Sequence changes in an antibody Fv directed at a DUF1048 protein

The target was a DUF1048 domain-containing protein from Bacillota: MFKWYKKYREEKRDYKLYKKRIAALPEDYKTAMKAIETYLWNFAKGAGMFEILKNVLEMFENAAADNLELKAVIGDDLAEFADNLLNEYPEETWMDKQRTKLRDSIK

The starting binder was this antibody Fv: VH: QVQLQESGPGLVAPSQSLSITCTVSGFLLIPYSVNWVRQPPGKGLEWLGMIGLFGKLSYNSALKSRLSISKDNSKSQVFLKMNSLHTDDTARYYCARQNSWYMAYWGQGTTVTVSS VL: DIVLTQSPASLSASVGETVTITCRASGNIGDYLAWYQQKQGKSPQLLVYYASRLADGVPSRFSGSGSGTQYSLKINSLQPDDFGSYYCQHSYSRPYTFGGGTKLEIK

Here is the predicted structure of the unmutated complex.
Amino acid sequence: MFKWYKKYREEKRDYKLYKKRIAALPEDYKTAMKAIETYLWNFAKGAGMFEILKNVLEMFENAAADNLELKAVIGDDLAEFADNLLNEYPEETWMDKQRTKLRDSIK
Amino acid sequence: QVQLQESGPGLVAPSQSLSITCTVSGFLLIPYSVNWVRQPPGKGLEWLGMIGLFGKLSYNSALKSRLSISKDNSKSQVFLKMNSLHTDDTARYYCARQNSWYMAYWGQGTTVTVSS
Amino acid sequence: DIVLTQSPASLSASVGETVTITCRASGNIGDYLAWYQQKQGKSPQLLVYYASRLADGVPSRFSGSGSGTQYSLKINSLQPDDFGSYYCQHSYSRPYTFGGGTKLEIK
């Protein structure tokens, strides 16, 4: 009970910090980060997706601090970059479940 | 122009180690996963492993105890190491850039012969 | 590990014929299947991805189909440039695996 409550407070604080960190990004990085967040959450199985998003945020923060262009970090296509993330962590996604749901919708 | 180029030792003795470098150009390595694939003479393709954009590693189940993949984003290089070589490890070795879930860009490959 | 069983292992056909190569997976791979073409002495080239989508520059006489565990590559109106080896490969789960290959030879 206490252990659960302490974990809940830590997660809420982490999310608030995460949102503040996104807001502090340069505008092009911020726009990309928000788009990636929206896209990846469609596939999330659970809390593991948040760790992936925090890793992307850290990558963007480090790249921005090094004055790298956004394109150098994400490549030529933001959708391809996001797909590479999903592919690297297939255990954190509902990719096969969503495709099966789509396939079953037309019988 | 997207290019990948493998550079390896050519001839290696059994029981020694193999090291191959994949040097990429025309793109920055940072956002991409890279796969290693080999092909013994006259045989099919065999997936060896991959390294993701955050450095997550995956290996062929039968070979994983002998394989090590790493990369250096600043040098645009990906590295394959294989220990305890057998003559059966004679093959052409490829690196390939992953686009989403498929290998769209391949190097020319480098041949490694394991022989006394 | 998912095993891909490709058939036939070799095939002889004439220019202008239509051929079909099959790839059977030992478990559901959710359309995460690619087909590669390899001409003698050359690197593999991506032909089909997501089971049925043609890579850029691939002629429409190639088509991929299938779902679940059963997949096919069809080549209509064979041209001289189509002879070589063909491999299926899945990216559904780690490790990735290739099929055993199909050698397509001119009759």

The site was largely helical. It combined hydrophobic target residues (Met59, Val73, Phe81, Leu85) with amides (Asn84, Asn87), acids (Glu80, Asp83, Glu88, Asp96) and bases (Arg99, Arg103). All structures and binding changes described here were computed, and none was measured. Residues were numbered sequentially along each chain, not by an antibody scheme. Each mutant was compared with its parent, the best design up to that point.

The first mutant carried heavy-chain p.Ser33Gln in CDR-H1. The starting Fv could not be placed reliably on the target, so the serine had no assignable contacts. With this longer polar side chain, the binder was expected to bind about as tightly. Its placement stayed uncertain, and the parent was retained.

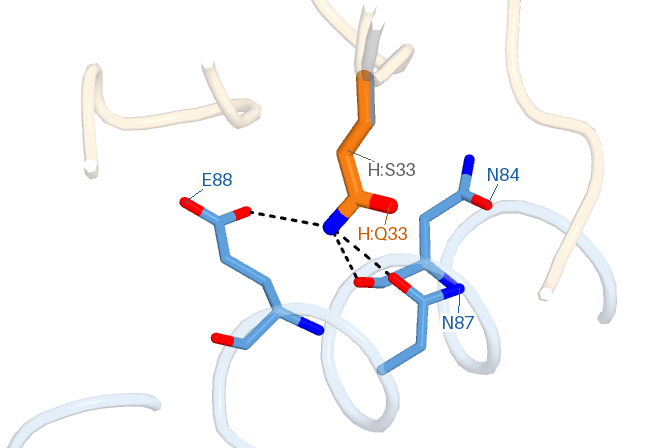
Heavy-chain p.Ser33Gln is shown with the old side chain gray, the new one orange, and target Asn84, Asn87 and Glu88 blue. Only one of the repeated predictions is pictured each time, with dashes for its possible hydrogen bonds; a bond that most other predictions lack is treated as absent in the text.

Heavy-chain p.Trp101Arg exchanged a CDR-H3 indole, its partners likewise unknown, for a flexible cation. Scored against the target, the mutant showed a predicted loss in affinity. No dependable structure explained this, and it was dropped.

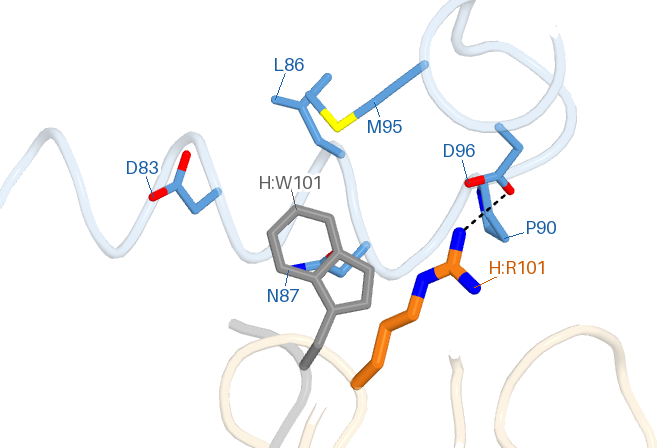
Heavy-chain p.Trp101Arg is shown with target Asp83, Leu86, Asn87, Met95 and Asp96.

Heavy-chain p.Pro31Leu/p.Phe54Tyr and light-chain p.Tyr50Arg altered CDR-H1, CDR-H2 and CDR-L2, again at residues without defined contacts. In the model, the set appeared to impair binding and was discarded. The complex remained undefined, and no single change could be blamed.

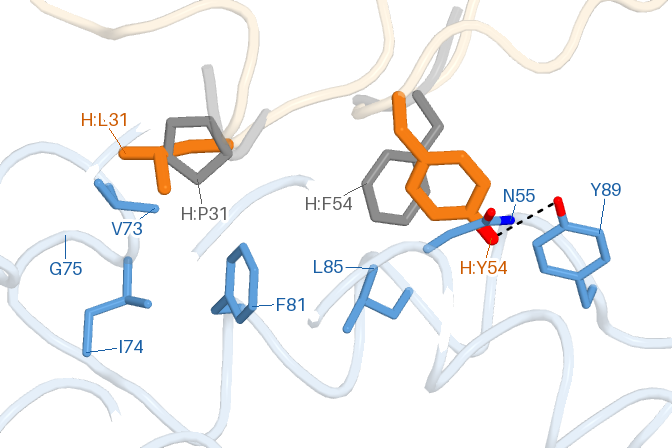
Heavy-chain p.Pro31Leu/p.Phe54Tyr is drawn with target Asn55, Val73, Ile74, Phe81 and Leu85.

Heavy-chain p.Trp101Phe replaced the CDR-H3 tryptophan with a smaller aromatic residue lacking a side-chain hydrogen-bond donor. Carrying it, the binder was predicted to bind worse than the parent, which was kept. There were no reliable contacts to suggest why.

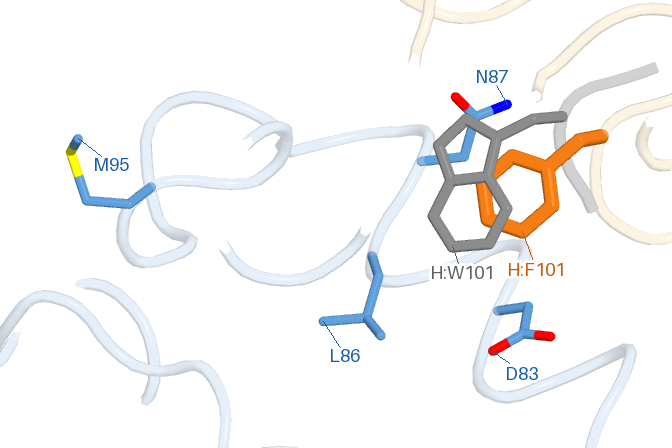
Heavy-chain p.Trp101Phe is shown with target Asp83, Leu86, Asn87 and Met95.

Light-chain p.Arg94Tyr replaced a CDR-L3 arginine with no established partner. The predicted effect on binding was a gain, and this mutant became the parent. The Fv now adopted a defined orientation, in which the tyrosine hydrogen-bonded to the backbone of target Asn87 and lay against target Pro90. Aromatic rings stack well on proline, and this pairing, together with the hydrogen bond, probably anchored the loop.

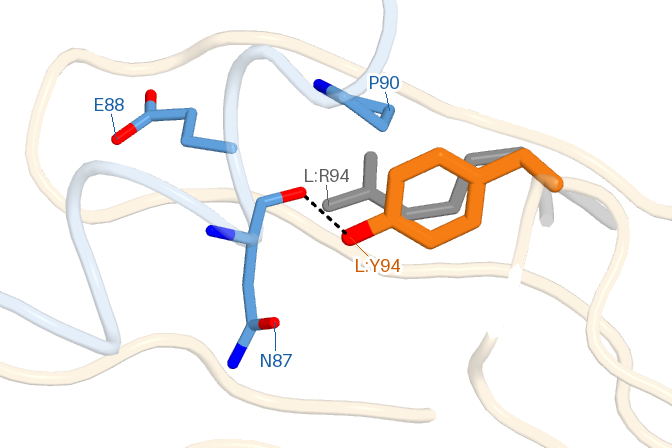
Light-chain p.Arg94Tyr is shown with target Asn87, Glu88 and Pro90.

Heavy-chain p.Trp101Arg was made again on this parent, where the tryptophan contacted target Asp83, Leu86, Asn87 and Met95 and hydrogen-bonded to Asn87. The mutant's interface was predicted to bind far worse, and the change was rejected. The defined orientation vanished, suggesting that this parent depended on the indole's broad packing.

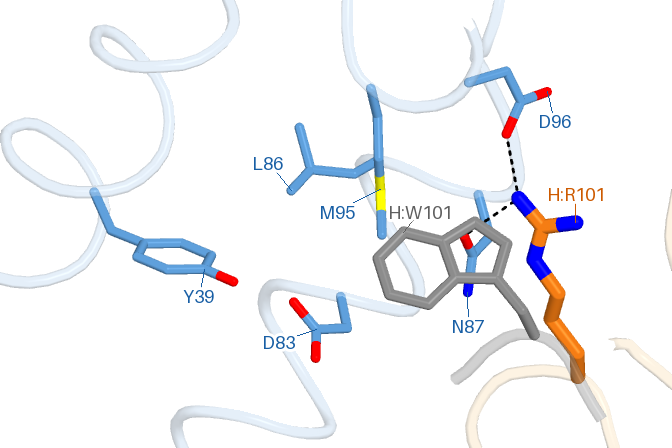
Heavy-chain p.Trp101Arg is drawn with target Tyr39, Asp83, Leu86, Asn87 and Met95.

Light-chain p.Tyr32Arg removed a CDR-L1 ring that rested on target Met95 and Arg99 and hydrogen-bonded to the Met95 backbone. With this change, the binder was expected to bind much less tightly, and the parent stood. The mutant could not be positioned reliably; lost packing and repulsion from target Arg99 were plausible causes.

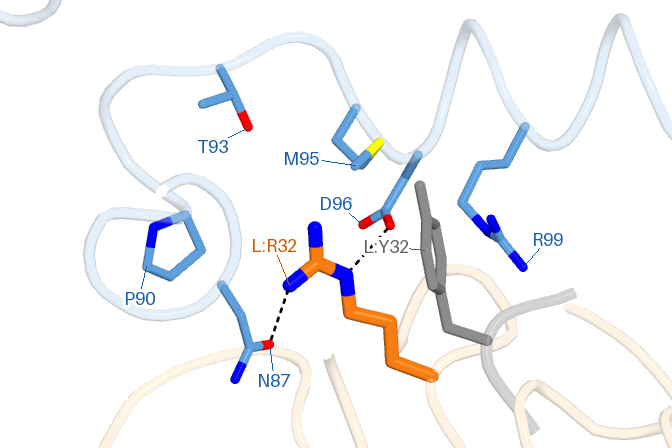
Light-chain p.Tyr32Arg is shown with target Met95, Asp96 and Arg99.

Heavy-chain p.Ser100His enlarged a CDR-H3 serine that hydrogen-bonded to target Asp83 through its side chain and to Asn84 and Asn87 through its backbone. This mutant showed a large loss in computed affinity and was dropped. No clear complex emerged, perhaps because a ring could not fit where the loop approached the helix so closely.

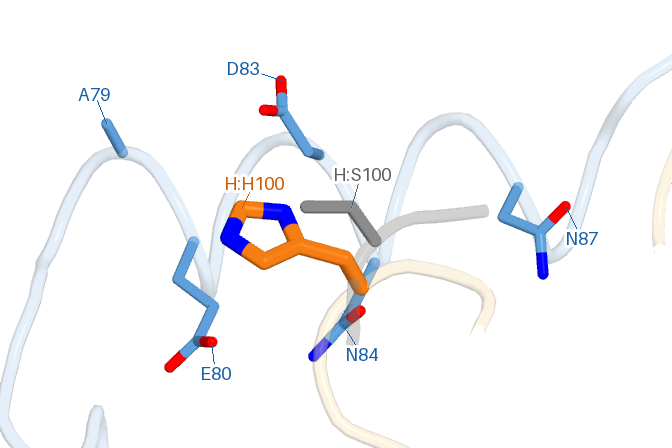
Heavy-chain p.Ser100His is shown with target Asp83, Asn84 and Asn87.

Heavy-chain p.Asn99His altered the adjacent residue, which touched and hydrogen-bonded to target Glu80. The change appeared to impair modelled binding severely and was not kept. The Fv's position became uncertain, possibly because histidine could not reproduce the amide's hydrogen-bond geometry in this parent.

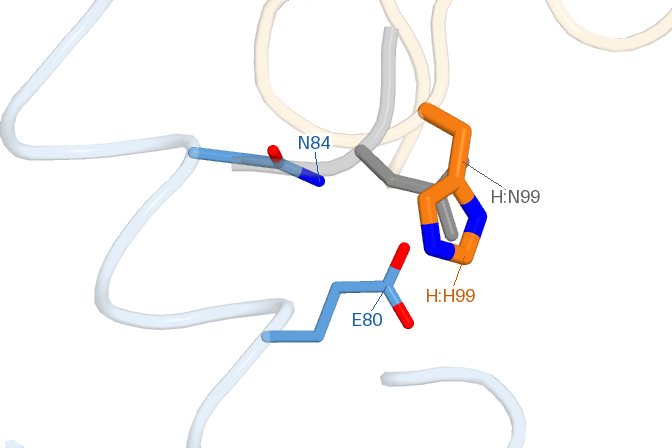
Heavy-chain p.Asn99His is drawn with target Glu80 and Asn84.

Heavy-chain p.Gly52Gln/p.Ser100Tyr was combined with light-chain p.Tyr94Asn. The CDR-H2 glycine had only grazed target Glu88, whereas the serine bonded to target Asp83 and the tyrosine engaged target Asn87 and Pro90. The prediction was a large loss of binding, and the set was rejected. No dependable structure remained. Removing two hydrogen-bonding side chains probably contributed, although their effects could not be separated.

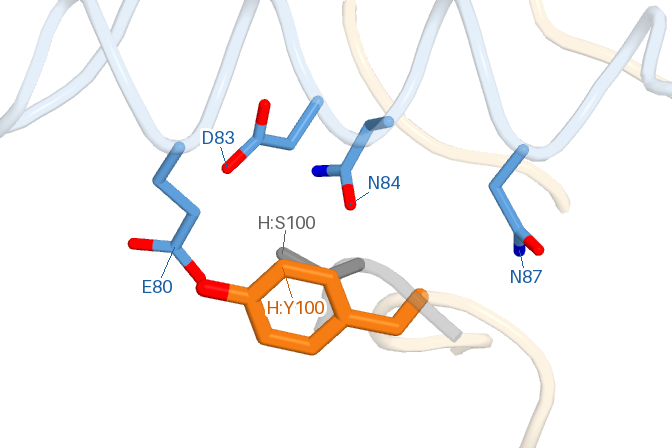
Heavy-chain p.Ser100Tyr is shown with target Glu80, Asp83, Asn84 and Asn87.

Light-chain p.Tyr32Ile/p.Tyr50Phe changed two tyrosines that lay against target Arg99, the first also bonding to the target Met95 backbone. For this mutant, the interface was computed to bind far worse, so the parent stayed. Its contacts could not be defined. As with arginine at light-chain position 32, the missing phenol may have mattered, but the second change could also have contributed.

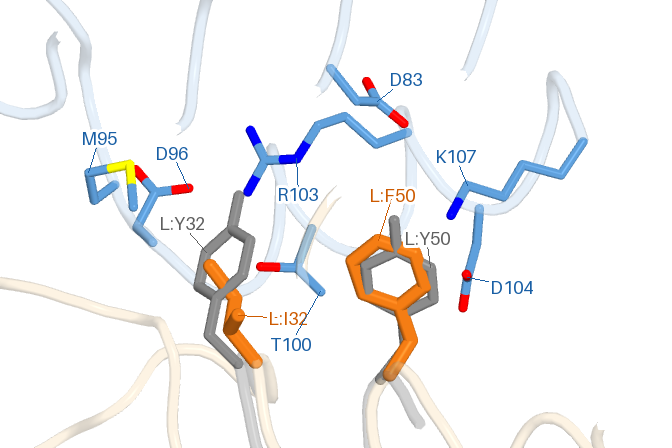
Light-chain p.Tyr32Ile/p.Tyr50Phe is shown with target Met95, Asp96, Thr100 and Arg103.

Heavy-chain p.Trp101Gln with light-chain p.Tyr94Arg removed the rings covering target Leu86, Met95 and Pro90, along with their hydrogen bonds to target Asn87. With both changes, the binder was expected to bind far less tightly, and neither was retained. Its orientation was again uncertain, which the return to the starting arginine might have caused alone.

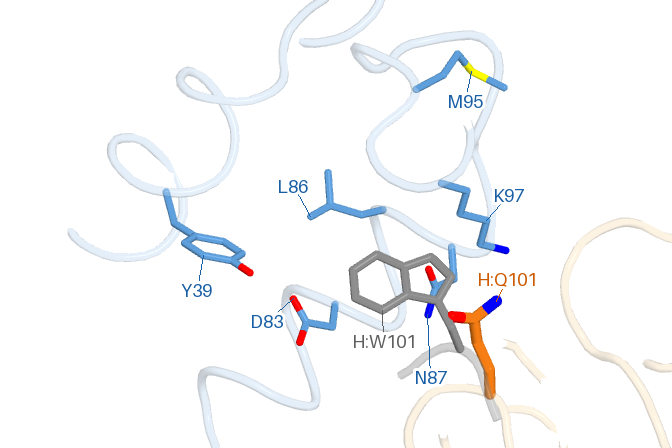
Heavy-chain p.Trp101Gln is drawn with target Asp83, Leu86, Asn87 and Met95.

Heavy-chain p.Lys56Thr/p.Trp101Phe with light-chain p.Tyr94Arg altered the same two rings and a CDR-H2 lysine, which hydrogen-bonded to target Glu88, touched Tyr89 and formed a salt bridge with Glu91. Scored against the target, the mutant showed a large predicted loss in affinity and was discarded. It had no settled placement, and the missing charge pair may have compounded the aromatic changes.

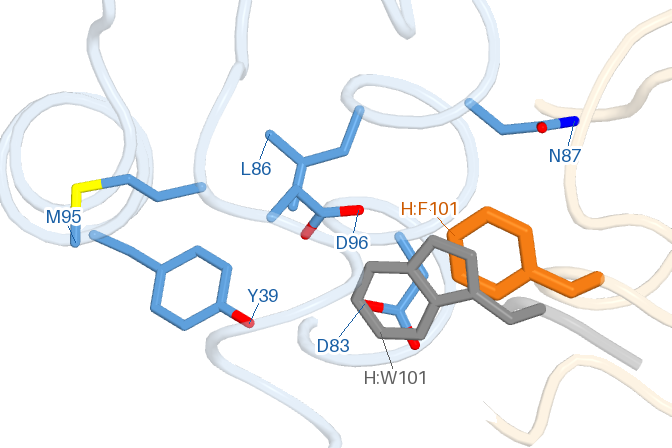
Heavy-chain p.Trp101Phe is shown with target Tyr39, Asp83, Leu86, Asn87 and Met95.

Heavy-chain p.Leu53Val shortened a CDR-H2 side chain that contacted target Phe81, Asn84 and Leu85. The change appeared to improve modelled binding and was carried forward. Valine kept the Leu85 contact and a backbone hydrogen bond to target Glu88, while heavy-chain Trp101 lost its bond to target Asn87. These reduced contacts did not explain the gain.

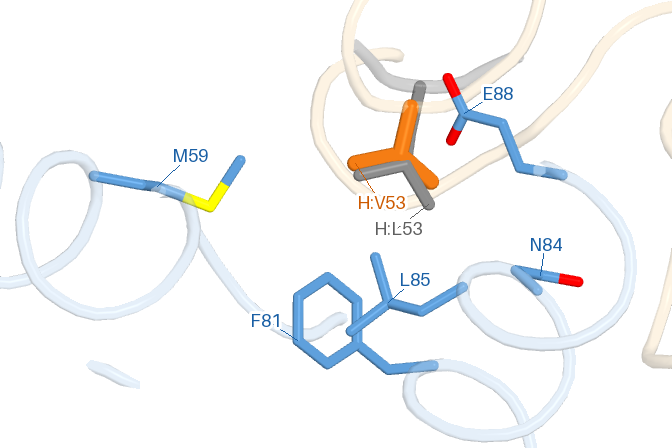
Heavy-chain p.Leu53Val is shown with target Phe81, Asn84, Leu85 and Glu88.

Heavy-chain p.Ser33Gln/p.Asn99Tyr replaced a serine that brushed target Asn84 and Asn87 and the asparagine bonded to target Glu80. Carrying the pair, the binder was predicted to bind worse than the parent, which was retained. The glutamine made only glancing contacts, and the tyrosine touched Glu80 without a hydrogen bond. Some contacts formed elsewhere, but heavy-chain Tyr32 and Phe54 lost hydrogen bonds to target Asp76 and Glu88, respectively, suggesting that the loops accommodated the larger residues poorly here.

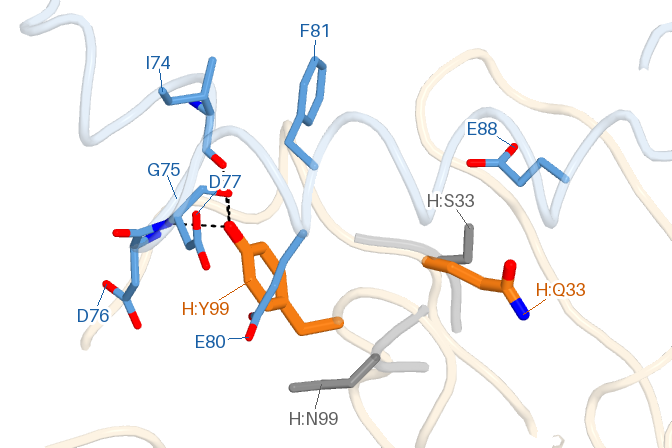
Heavy-chain p.Ser33Gln/p.Asn99Tyr is drawn with target Asp76, Glu80, Phe81 and Glu88.

Heavy-chain p.Ser33Gln/p.Trp101Arg changed the same lightly engaged serine and the tryptophan lying across target Asp83, Leu86, Asn87 and Met95. This interface was predicted to bind better, and the mutant became the parent. The Fv shifted on the target. The glutamine hydrogen-bonded to target Asn84 and Glu88, the arginine bonded to target Asn87 and formed a salt bridge with Asp96, and light-chain Tyr32 also bonded to that aspartate. Neither change had helped alone in earlier parents, so the benefit probably depended on their pairing, on heavy-chain Val53, or on both.

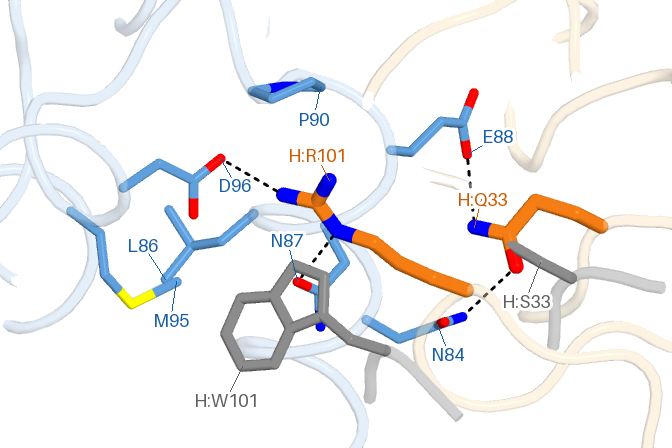
Heavy-chain p.Ser33Gln/p.Trp101Arg is shown with target Asn84, Asn87, Glu88 and Asp96.

Heavy-chain p.Ile30Phe/p.Asn99Tyr was combined with light-chain p.Gly30Asn. The CDR-H1 isoleucine touched target Met59, the CDR-H3 asparagine now lacked a consistent partner, and the CDR-L1 glycine skimmed target Arg103. The binder was expected to bind more tightly, and all three changes were kept. The phenylalanine reached target Met59, Leu68 and Val73; the tyrosine hydrogen-bonded to the backbone of target Glu80 and Phe81 and lay against Asn84; the new asparagine only grazed target Asp96 and Thr100. Wider hydrophobic coverage and a better fit for tyrosine in the shifted orientation were plausible reasons, but no change was isolated.

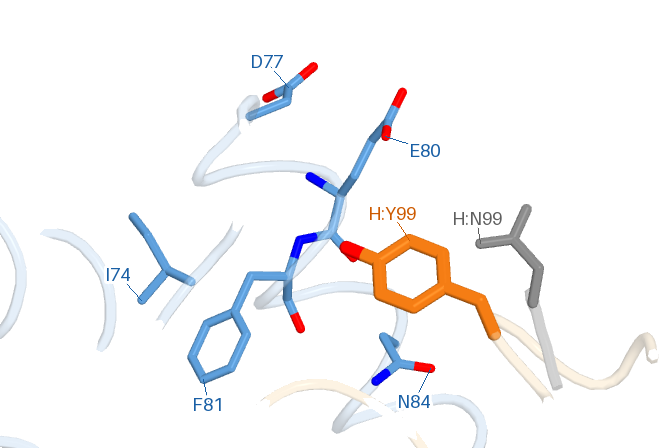
Heavy-chain p.Asn99Tyr is shown with target Glu80, Phe81 and Asn84.

Heavy-chain p.Tyr102Arg replaced a CDR-H3 residue with no persistent target contact. The mutant showed essentially no change in predicted affinity, and the parent was retained. The arginine formed a salt bridge with target Glu80, and hydrogen bonds appeared elsewhere. However, heavy-chain Tyr99 lost its bond to the Glu80 backbone and light-chain Tyr50 its bond to target Arg103, so gains and losses probably cancelled.

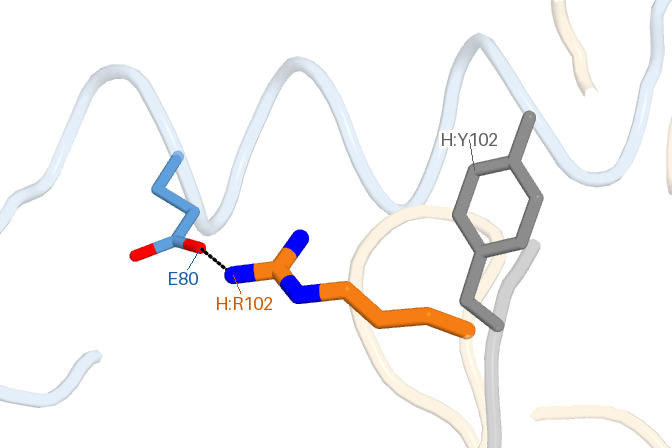
Heavy-chain p.Tyr102Arg is drawn with target Glu80.

The best design carried heavy-chain p.Ile30Phe/p.Ser33Gln/p.Leu53Val/p.Asn99Tyr/p.Trp101Arg and light-chain p.Gly30Asn/p.Arg94Tyr. It had a confidently modelled interface and was predicted to bind far better than the starting Fv: VH: QVQLQESGPGLVAPSQSLSITCTVSGFLLFPYQVNWVRQPPGKGLEWLGMIGVFGKLSYNSALKSRLSISKDNSKSQVFLKMNSLHTDDTARYYCARQYSRYMAYWGQGTTVTVSS VL: DIVLTQSPASLSASVGETVTITCRASGNINDYLAWYQQKQGKSPQLLVYYASRLADGVPSRFSGSGSGTQYSLKINSLQPDDFGSYYCQHSYSYPYTFGGGTKLEIK

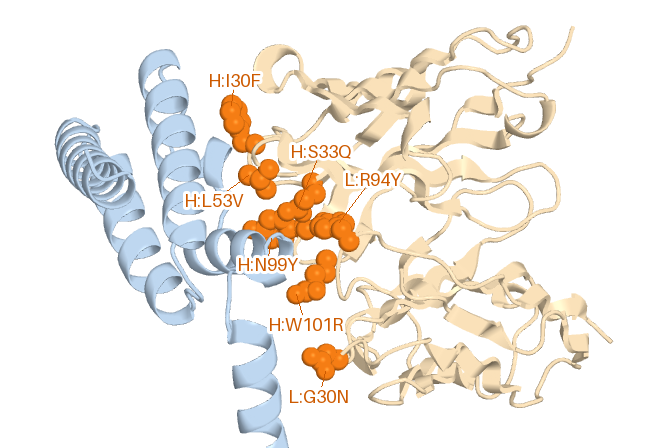
The whole final complex is shown with the target pale blue, the binder pale orange and side chains that differ from the start as orange spheres.

Overall, the predictions favored hydrophobic side chains at heavy-chain Phe30, Pro31, Val53 and Phe54, covering the target patch around Met59, Val73, Phe81 and Leu85. Along the target's polar stretch from Glu80 to Glu91, they favored hydrogen-bond donors: heavy-chain Gln33, Tyr99 and Arg101, with Lys56 pairing with target Glu91. Light-chain Tyr32, Tyr50 and the acidic Asp31 engaged target Asp96, Arg99 and Arg103. Light-chain Tyr94 first established a defined orientation, although it was not among the final design's principal contacts.

The predictions disfavored bulky rings at heavy-chain position 100 and every mutant that replaced light-chain Tyr32 or Tyr94, and an added salt bridge to target Glu80 brought no net benefit. Heavy-chain positions 99 and 101 depended on context: Arg101 was favored only alongside Gln33 and Val53, and Tyr99 only in a combination made after the orientation had shifted.